The binder sits on a largely greasy patch of the target's surface, built from two neighbouring helices and the loops beside them, with a few charged residues around it. The target is an AB hydrolase-1 domain-containing protein from Pseudomonas, and the binder is a nanobody. Everything here, structures and outcomes alike, is computed by a structure prediction model; nothing has been measured in an experiment.

Target sequence: MIETLVRAGHTVVSLEGPGHGRSPGEQANVVLFARALLEAAAELPPLRAVIGHSMGGASVLLALQMGLRTEAAVSIAAPARLLGVLRGFAHRLGLPARARAAFIRQIERDVGMQIARLDVTGYQLELPGLVVHAADDALVAADEAQVIHKAWFDSRLMLLEAGGHQRVLSDPRLGEAVLELLARAAAPARQSA
Starting nanobody: QVKLEESGGGLVQAGRSLRLSCAASEHMSSLQTMGWFRQAPGKERESVAVIYLIFNIISYADSVKGRFTISRDNAKKTLYLQMNSLKPEDTAVYYCAAEPFFSPGYPSWGQGTQVTVSS

The two are predicted to dock like this:
Amino acid sequence: MIETLVRAGHTVVSLEGPGHGRSPGEQANVVLFARALLEAAAELPPLRAVIGHSMGGASVLLALQMGLRTEAAVSIAAPARLLGVLRGFAHRLGLPARARAAFIRQIERDVGMQIARLDVTGYQLELPGLVVHAADDALVAADEAQVIHKAWFDSRLMLLEAGGHQRVLSDPRLGEAVLELLARAAAPARQSA
Amino acid sequence: QVKLEESGGGLVQAGRSLRLSCAASEHMSSLQTMGWFRQAPGKERESVAVIYLIFNIISYADSVKGRFTISRDNAKKTLYLQMNSLKPEDTAVYYCAAEPFFSPGYPSWGQGTQVTVSS
Repeated sequence: MIETLVRAGHTVVSLEGPGHGRSPGEQANVVLFARALLEAAAELPPLRAVIGHSMGGASVLLALQMGLRTEAAVSIAAPARLLGVLRGFAHRLGLPARARAAFIRQIERDVGMQIARLDVTGYQLELPGLVVHAADDALVAADEAQVIHKAWFDSRLMLLEAGGHQRVLSDPRLGEAVLELLARAAAPARQSA
Repeated sequence: QVKLEESGGGLVQAGRSLRLSCAASEHMSSLQTMGWFRQAPGKERESVAVIYLIFNIISYADSVKGRFTISRDNAKKTLYLQMNSLKPEDTAVYYCAAEPFFSPGYPSWGQGTQVTVSS
């Protein structure tokens, strides 16, 4: 994908969150990475697109909801419904109602926001988008891509038959789809009312 | 269903440390959530530390924050709880719990390990 974009004349900037790769610090979570993305974008020229994979995809969508400005965005193999995961775990373990409520409150304190804000079904995503997922993804169910696509009116869904959670990034159709998205996002009549 | 086996509990003096281990039957990549819970005699079971693996969110109960650390070793399929500066109030049976991606309606509990902190 990166090679395809560079050959088409785009500059590609990669963001590495705290605790990822060789960066010092605590392990990044979806909220911290979204904040890091917002801070990094403020230091860059206007962005044509922002692309995120897995947790990075969830962080891109959260960052957009938090005011990230870009012409287009791509979500790859991303989870949509963190609220259901967080709320449901305590319930499915059979914890009493009081313990479940305490559990939710401790999560919200640690992430620094209400967990309802971590569910894409409540987002207002109005920019052009591309949602990519492999149907055989064993880590994040492809249904999550359908949820994102439904919540994101100006998005297209690219559902690949194979590639799993990781090899989807190597599909040659991905780079082509991103270039098509960039061309669509550049159309002169895209002024909001 | 994921099978979980806790170890590392015991009797320890206040101010000392213990490390709990939870061996899982599944690789961490097949799990969406894991955590440590505890239940003292006559009390309801409460969360201690939970990790939401795909989002990499870690949450601690207020009573243990700064003293306890959750961590994992993917190669060993093992979740850890490092418990430092133990207090008598930390006395409880500690349980590991996990929920897989493929069967999110079927979370599992371990059998528990007793931690007793003497004053």

Residues are numbered sequentially along each chain as shown, not by an antibody scheme. In the starting model, the binder's CDR2 lies against target residues Val30, Pro79, Leu82 and Phe103. Its CDR3 covers Phe89, Arg92, Leu93 and Leu139. Around this greasy centre, three binder residues form salt bridges: Glu99 with the target's Arg92, Asp62 with Arg109, and Lys65 with Asp110. Each round below mutates the template, meaning the best design so far.

Round 1 combines three mutations. Adding glycine 35 to valine, phenylalanine 55 to methionine and phenylalanine 101 to tryptophan to the binder should make binding much tighter. Gly35, in CDR1, has no steady contact with the target, while Val35 rests on Phe89 and Phe103. In CDR2, Met55 keeps its predecessor's backbone hydrogen bond with Val30 and its contacts with Val30, Pro79 and Leu82. In CDR3, Trp101 meets Leu139, as Phe101 did. The extra greasy contact from Val35 may help, but the three changes are not separated here. All three enter the template.

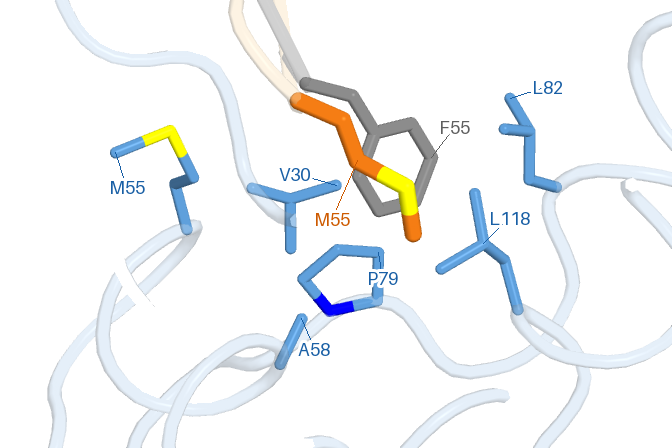
Phenylalanine 55 to methionine, with the old side chain in gray, the new one in orange and target residues including Val30, Pro79 and Leu82 in blue. These views use one predicted model apiece and draw its polar contacts as dashes; only those that persist from model to model count as bonds in the text.

Round 2 tests serine 59 to methionine, in CDR2. With it, the binder likely ranks far below the template. The Ser59 side chain hydrogen-bonds to the backbone of the target's Gln106 and to Asp110, and also touches Ile107. With methionine the model finds no dependable placement. A probable reason is polarity: methionine's greasy side chain cannot replace those hydrogen bonds. Ser59 stays.

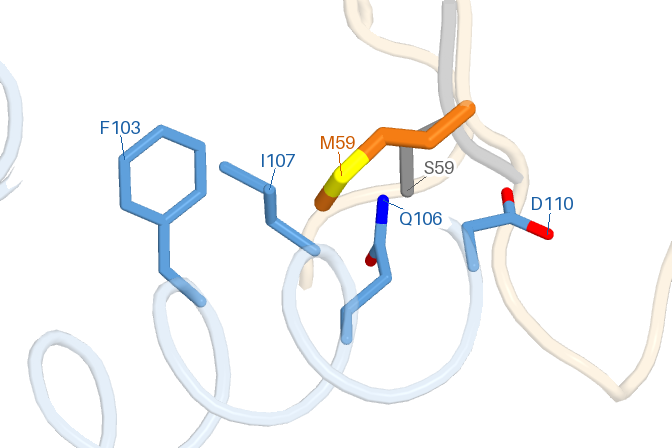
Serine 59 to methionine, laid onto the earlier design's pose, near target residues Phe103, Gln106, Ile107 and Asp110.

Round 3 returns to CDR2 with methionine 55 to valine. Carrying it, the binder is predicted to attach with about equal firmness. Val55 keeps the backbone hydrogen bond with Val30 and the contacts with Val30 and Leu82. It trades Pro79 for the target's own Met55. Both side chains are uncharged and greasy, which may be why the swap matters so little. The template keeps methionine.

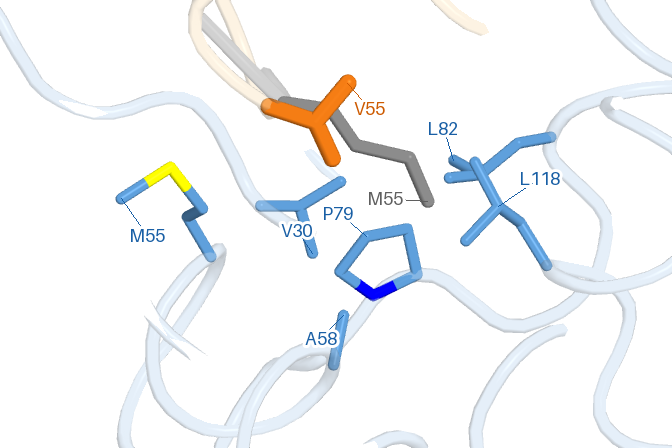
Methionine 55 to valine in the binder, near target residues Val30, Met55, Pro79 and Leu82.

Round 4 tries isoleucine 57 to phenylalanine, also in CDR2. The variant is annotated, by prediction, as affinity-lowering. Ile57 sits against Leu82 and Val111. Phe57 touches more of the target, reaching Asn29, Leu83, Ile107 and Val111, but Ser59 loses its hydrogen bond to the backbone of Gln106. The larger ring may crowd this spot and disturb its neighbour. Ile57 stays.

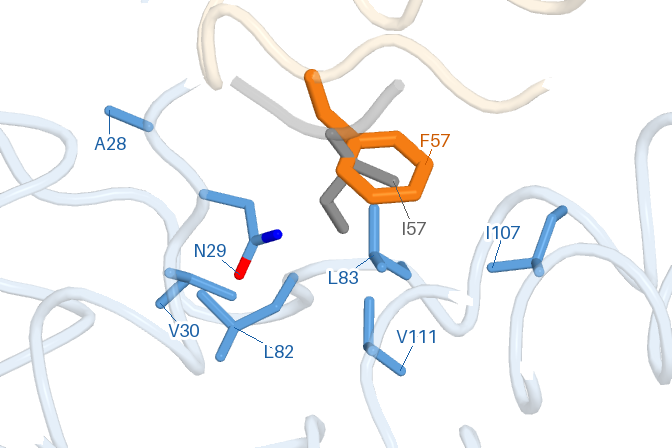
Isoleucine 57 to phenylalanine, near target residues Asn29, Leu82, Leu83, Ile107 and Val111.

Round 5 moves to CDR3 with proline 107 to tryptophan. This variant is predicted to lose a great deal of affinity. Pro107 lies against Phe89, Arg92 and Leu93, and once tryptophan replaces it the model no longer places the binder with confidence. Tryptophan is far larger than proline, so lack of room is a likely cause. The template is unchanged.

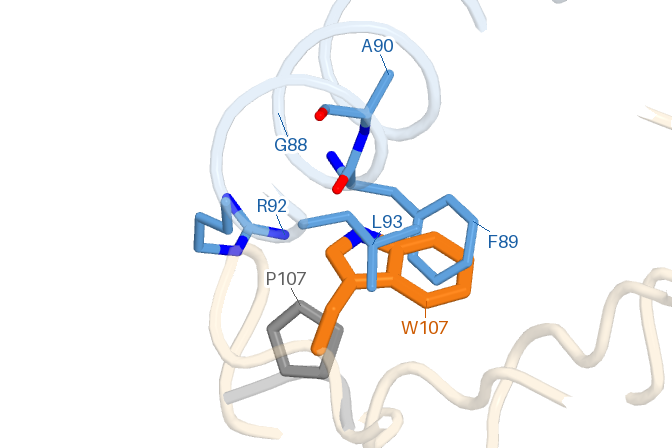
Proline 107 to tryptophan, laid onto the earlier design's pose, near target residues Phe89, Arg92 and Leu93.

Round 6 tests tryptophan 101 to phenylalanine, restoring the starting residue in CDR3. The variant, modelled in complex with the target, is seemingly a stronger binder. Both side chains are aromatic and both meet Leu139, so the listed contacts do not explain the gain. Phe101 joins the template, alongside Val35 and Met55.

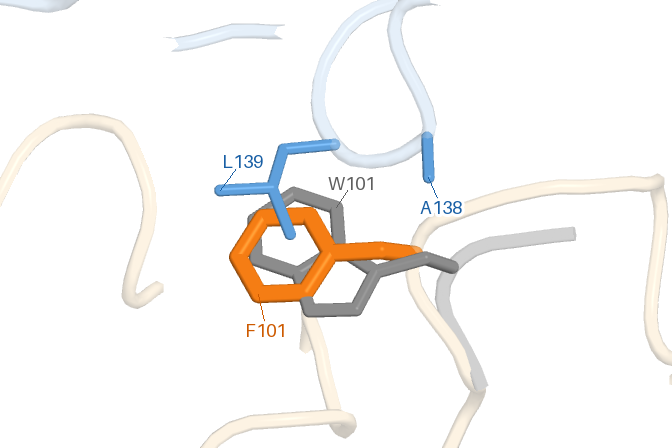
Tryptophan 101 to phenylalanine, near target residues Ala138 and Leu139.

Round 7 again combines three mutations. Adding isoleucine 54 to arginine, alanine 98 to tyrosine and serine 108 to valine to the binder should make binding much weaker. Ile54, in CDR2, touches Pro79 and Val140, while Ala98 and Ser108, in CDR3, only graze Phe89 and Leu93. None of the replacements gets a trustworthy position. A charged arginine suits a greasy contact poorly, but the blame cannot be divided among the three. The template stands.

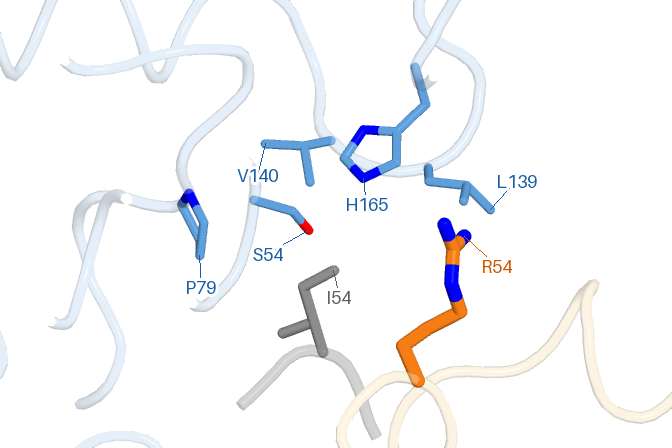
Isoleucine 54 to arginine, laid onto the earlier design's pose, near target residues Pro79, Leu139 and Val140.

Round 8 tests isoleucine 58 to tyrosine, towards the end of CDR2. With it, the binder likely ranks above the template. Ile58 touches only Gly25, whereas Tyr58 covers both Pro24 and Gly25. Nearby, the Asn56 side chain gains a hydrogen bond to the backbone of Pro24, though Tyr52 gives up Leu86 and Phe102 gives up Asp137. The broad aromatic ring probably covers this corner better. Tyr58 enters the template.

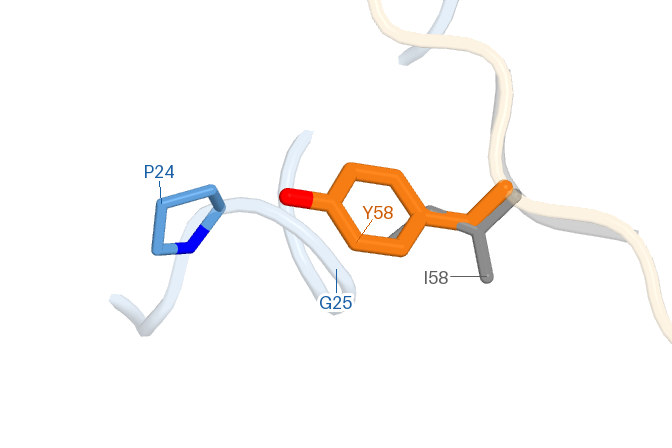
Isoleucine 58 to tyrosine, near target residues Pro24 and Gly25.

Round 9 changes the same position, tyrosine 58 to threonine. Carrying it, the binder is predicted to attach far less firmly. Thr58 leaves Pro24 and Gly25 and merely brushes Asp110, and Asn56 loses its hydrogen bond to Pro24. Threonine is probably too small to cover this corner. Tyr58 stays.

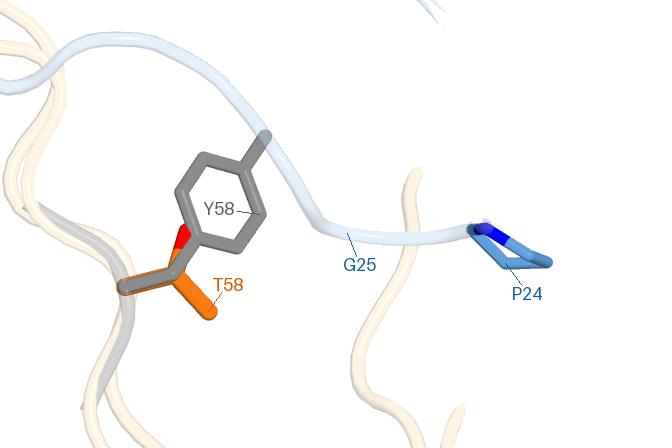
Tyrosine 58 to threonine, near target residues Pro24 and Gly25.

Round 10 tries tyrosine 58 to aspartate. The variant is annotated, by prediction, as strongly affinity-lowering. Asp58 also gives up Pro24 and Gly25, ending at the edge of the target's Asp110. Met55 loses its backbone hydrogen bond with Val30 and its contact with Pro79, while Ile54 loses Val140. Placing one negative charge near another is a plausible cause. The template is unchanged.

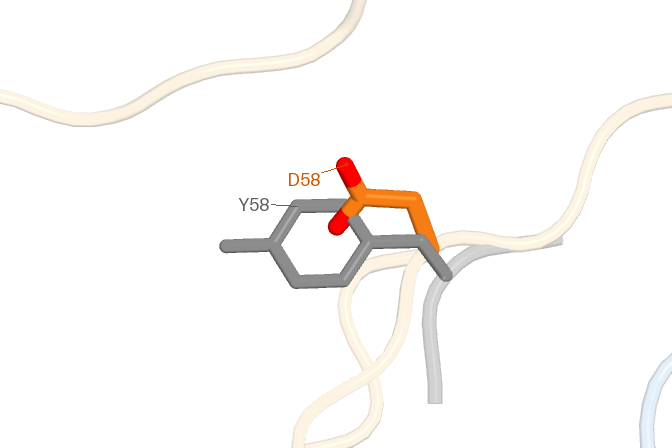
Tyrosine 58 to aspartate, with the old binder laid onto the new pose and no target residue close enough to be drawn.

Round 11 turns to CDR1 with threonine 33 to asparagine. This variant is predicted to lose much of its affinity. Both residues touch Phe89, but around Asn33 the interface shifts: Val35 loses Phe103, Tyr58 loses Gly25, and Asn56 loses its hydrogen bond to Pro24. New contacts with Pro18, His20 and Leu86 do not appear to compensate. Asparagine's larger, more polar side chain may sit poorly against an aromatic ring. Thr33 stays.

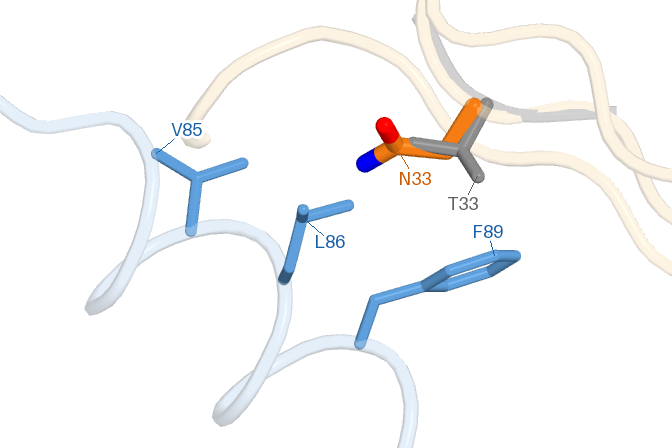
Threonine 33 to asparagine, near target residues Val85, Leu86 and Phe89.

Round 12 tests isoleucine 57 to methionine. The variant, modelled in complex with the target, is seemingly a much weaker binder. Ile57 now touches Val111, and Met57 adds Ile107 and Ile115. Elsewhere, Val50 loses Phe103, and Met55 loses Pro79 and its backbone hydrogen bond with Val30. The longer side chain may push the loop out of place. Ile57 stays.

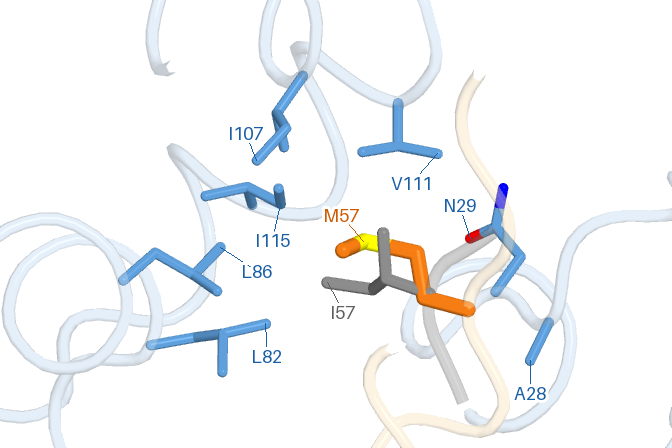
Isoleucine 57 to methionine, near target residues Ile107, Val111 and Ile115.

Round 13 tries proline 107 to leucine. Adding it to the binder should make binding weaker. Leu107 still meets Phe89, Arg92 and Leu93, but Ala97 loses Leu93, and Trp109 loses Leu95 and its side-chain hydrogen bond to the backbone of Leu93. Leucine is bulkier than proline, which may unsettle these neighbours. Pro107 stays.

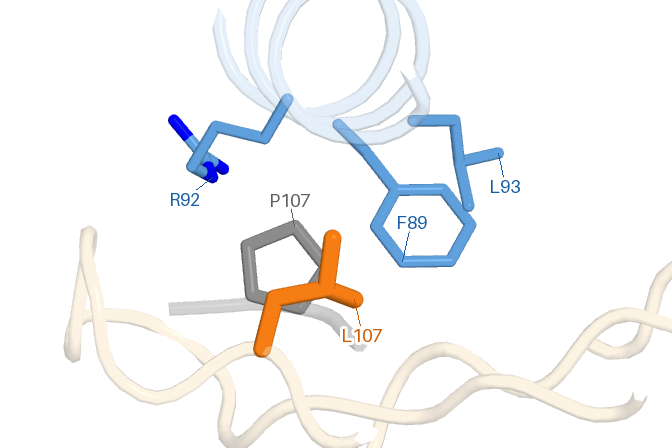
Proline 107 to leucine, near target residues Phe89, Arg92 and Leu93.

Round 14 tests tyrosine 52 to arginine, in CDR2. With it, the binder likely ranks far below the template. Tyr52 lies on Leu82 and Val85, and the model cannot settle on a position for Arg52. A positive charge is probably a poor match for two greasy side chains. Tyr52 stays.

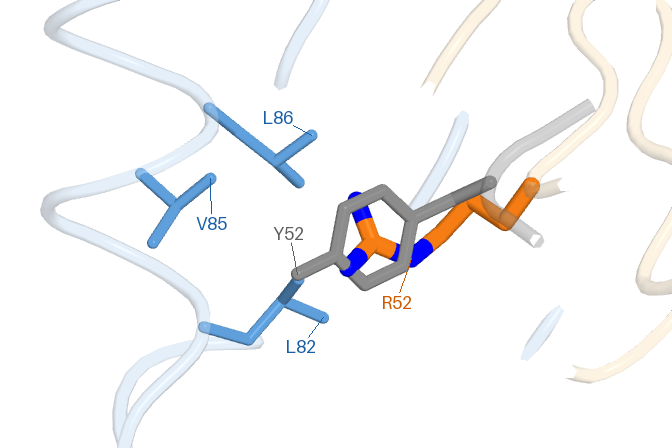
Tyrosine 52 to arginine, laid onto the earlier design's pose, near target residues Leu82, Val85 and Leu86.

Round 15 combines threonine 33 to alanine, methionine 55 to valine and isoleucine 57 to arginine. Carrying them, the binder is predicted to attach far less firmly. The contacts at stake are Thr33 with Phe89, Met55 with Val30, Pro79 and Leu82, and Ile57 with Val111; no reliable pose remains for the replacements. Valine 55 alone made little difference, so suspicion falls on the other two, perhaps chiefly the charged arginine, but they are not tested apart. The template stands.

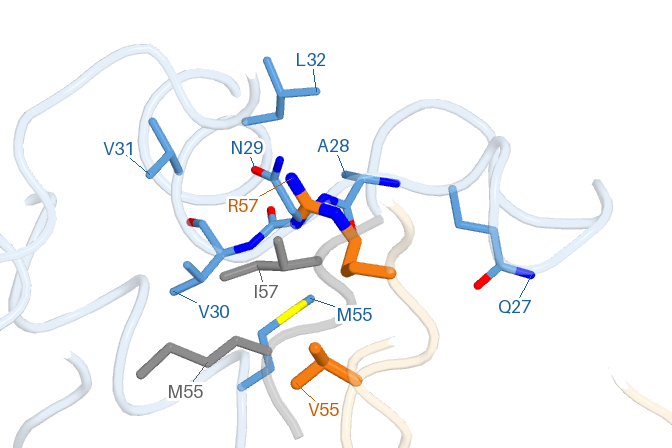
Methionine 55 to valine and isoleucine 57 to arginine, laid onto the earlier design's pose, near target residues Asn29, Val30 and the target's Met55.

The best design overall is therefore the template from round 8. It differs from the start by Val35, Met55 and Tyr58, and is predicted to bind far better.

Final nanobody: QVKLEESGGGLVQAGRSLRLSCAASEHMSSLQTMVWFRQAPGKERESVAVIYLIMNIYSYADSVKGRFTISRDNAKKTLYLQMNSLKPEDTAVYYCAAEPFFSPGYPSWGQGTQVTVSS

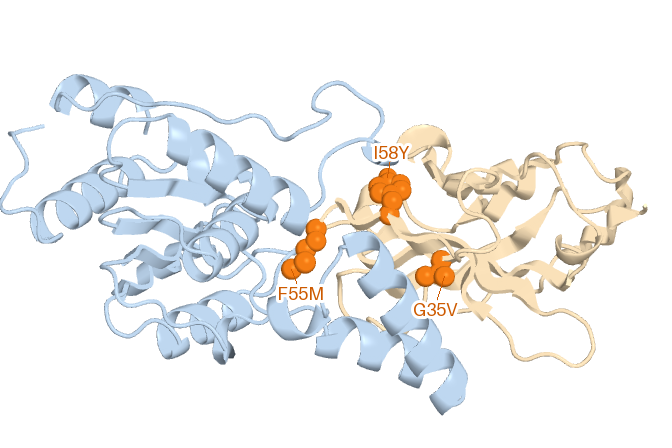
The whole final complex, with the target in pale blue, the binder in pale orange and the side chains that differ from the start as orange spheres.

For this target, the predictions favor a CDR2 that is mostly greasy and closely fitted. Position 57 favors isoleucine over the larger phenylalanine, the longer methionine and, in a combined round, arginine. Position 55 accepts methionine or valine about equally. Position 52 favors tyrosine over arginine, and arginine at 54 is also doubtful, though it was tried only in company. Position 58 favors a broad aromatic side chain against Pro24 and Gly25, not a small or negatively charged one. Position 59 is the polar exception: serine's hydrogen bonds to Gln106 and Asp110 look worth keeping. In CDR1, threonine 33 is favored over asparagine, while valine 35 looks helpful but was never tested alone. In CDR3, the predictions favor compact proline at 107 and phenylalanine over tryptophan at 101. The main things to avoid are charge on the greasy patch, excess bulk where the fit is close, and the loss of serine 59's hydrogen bonds.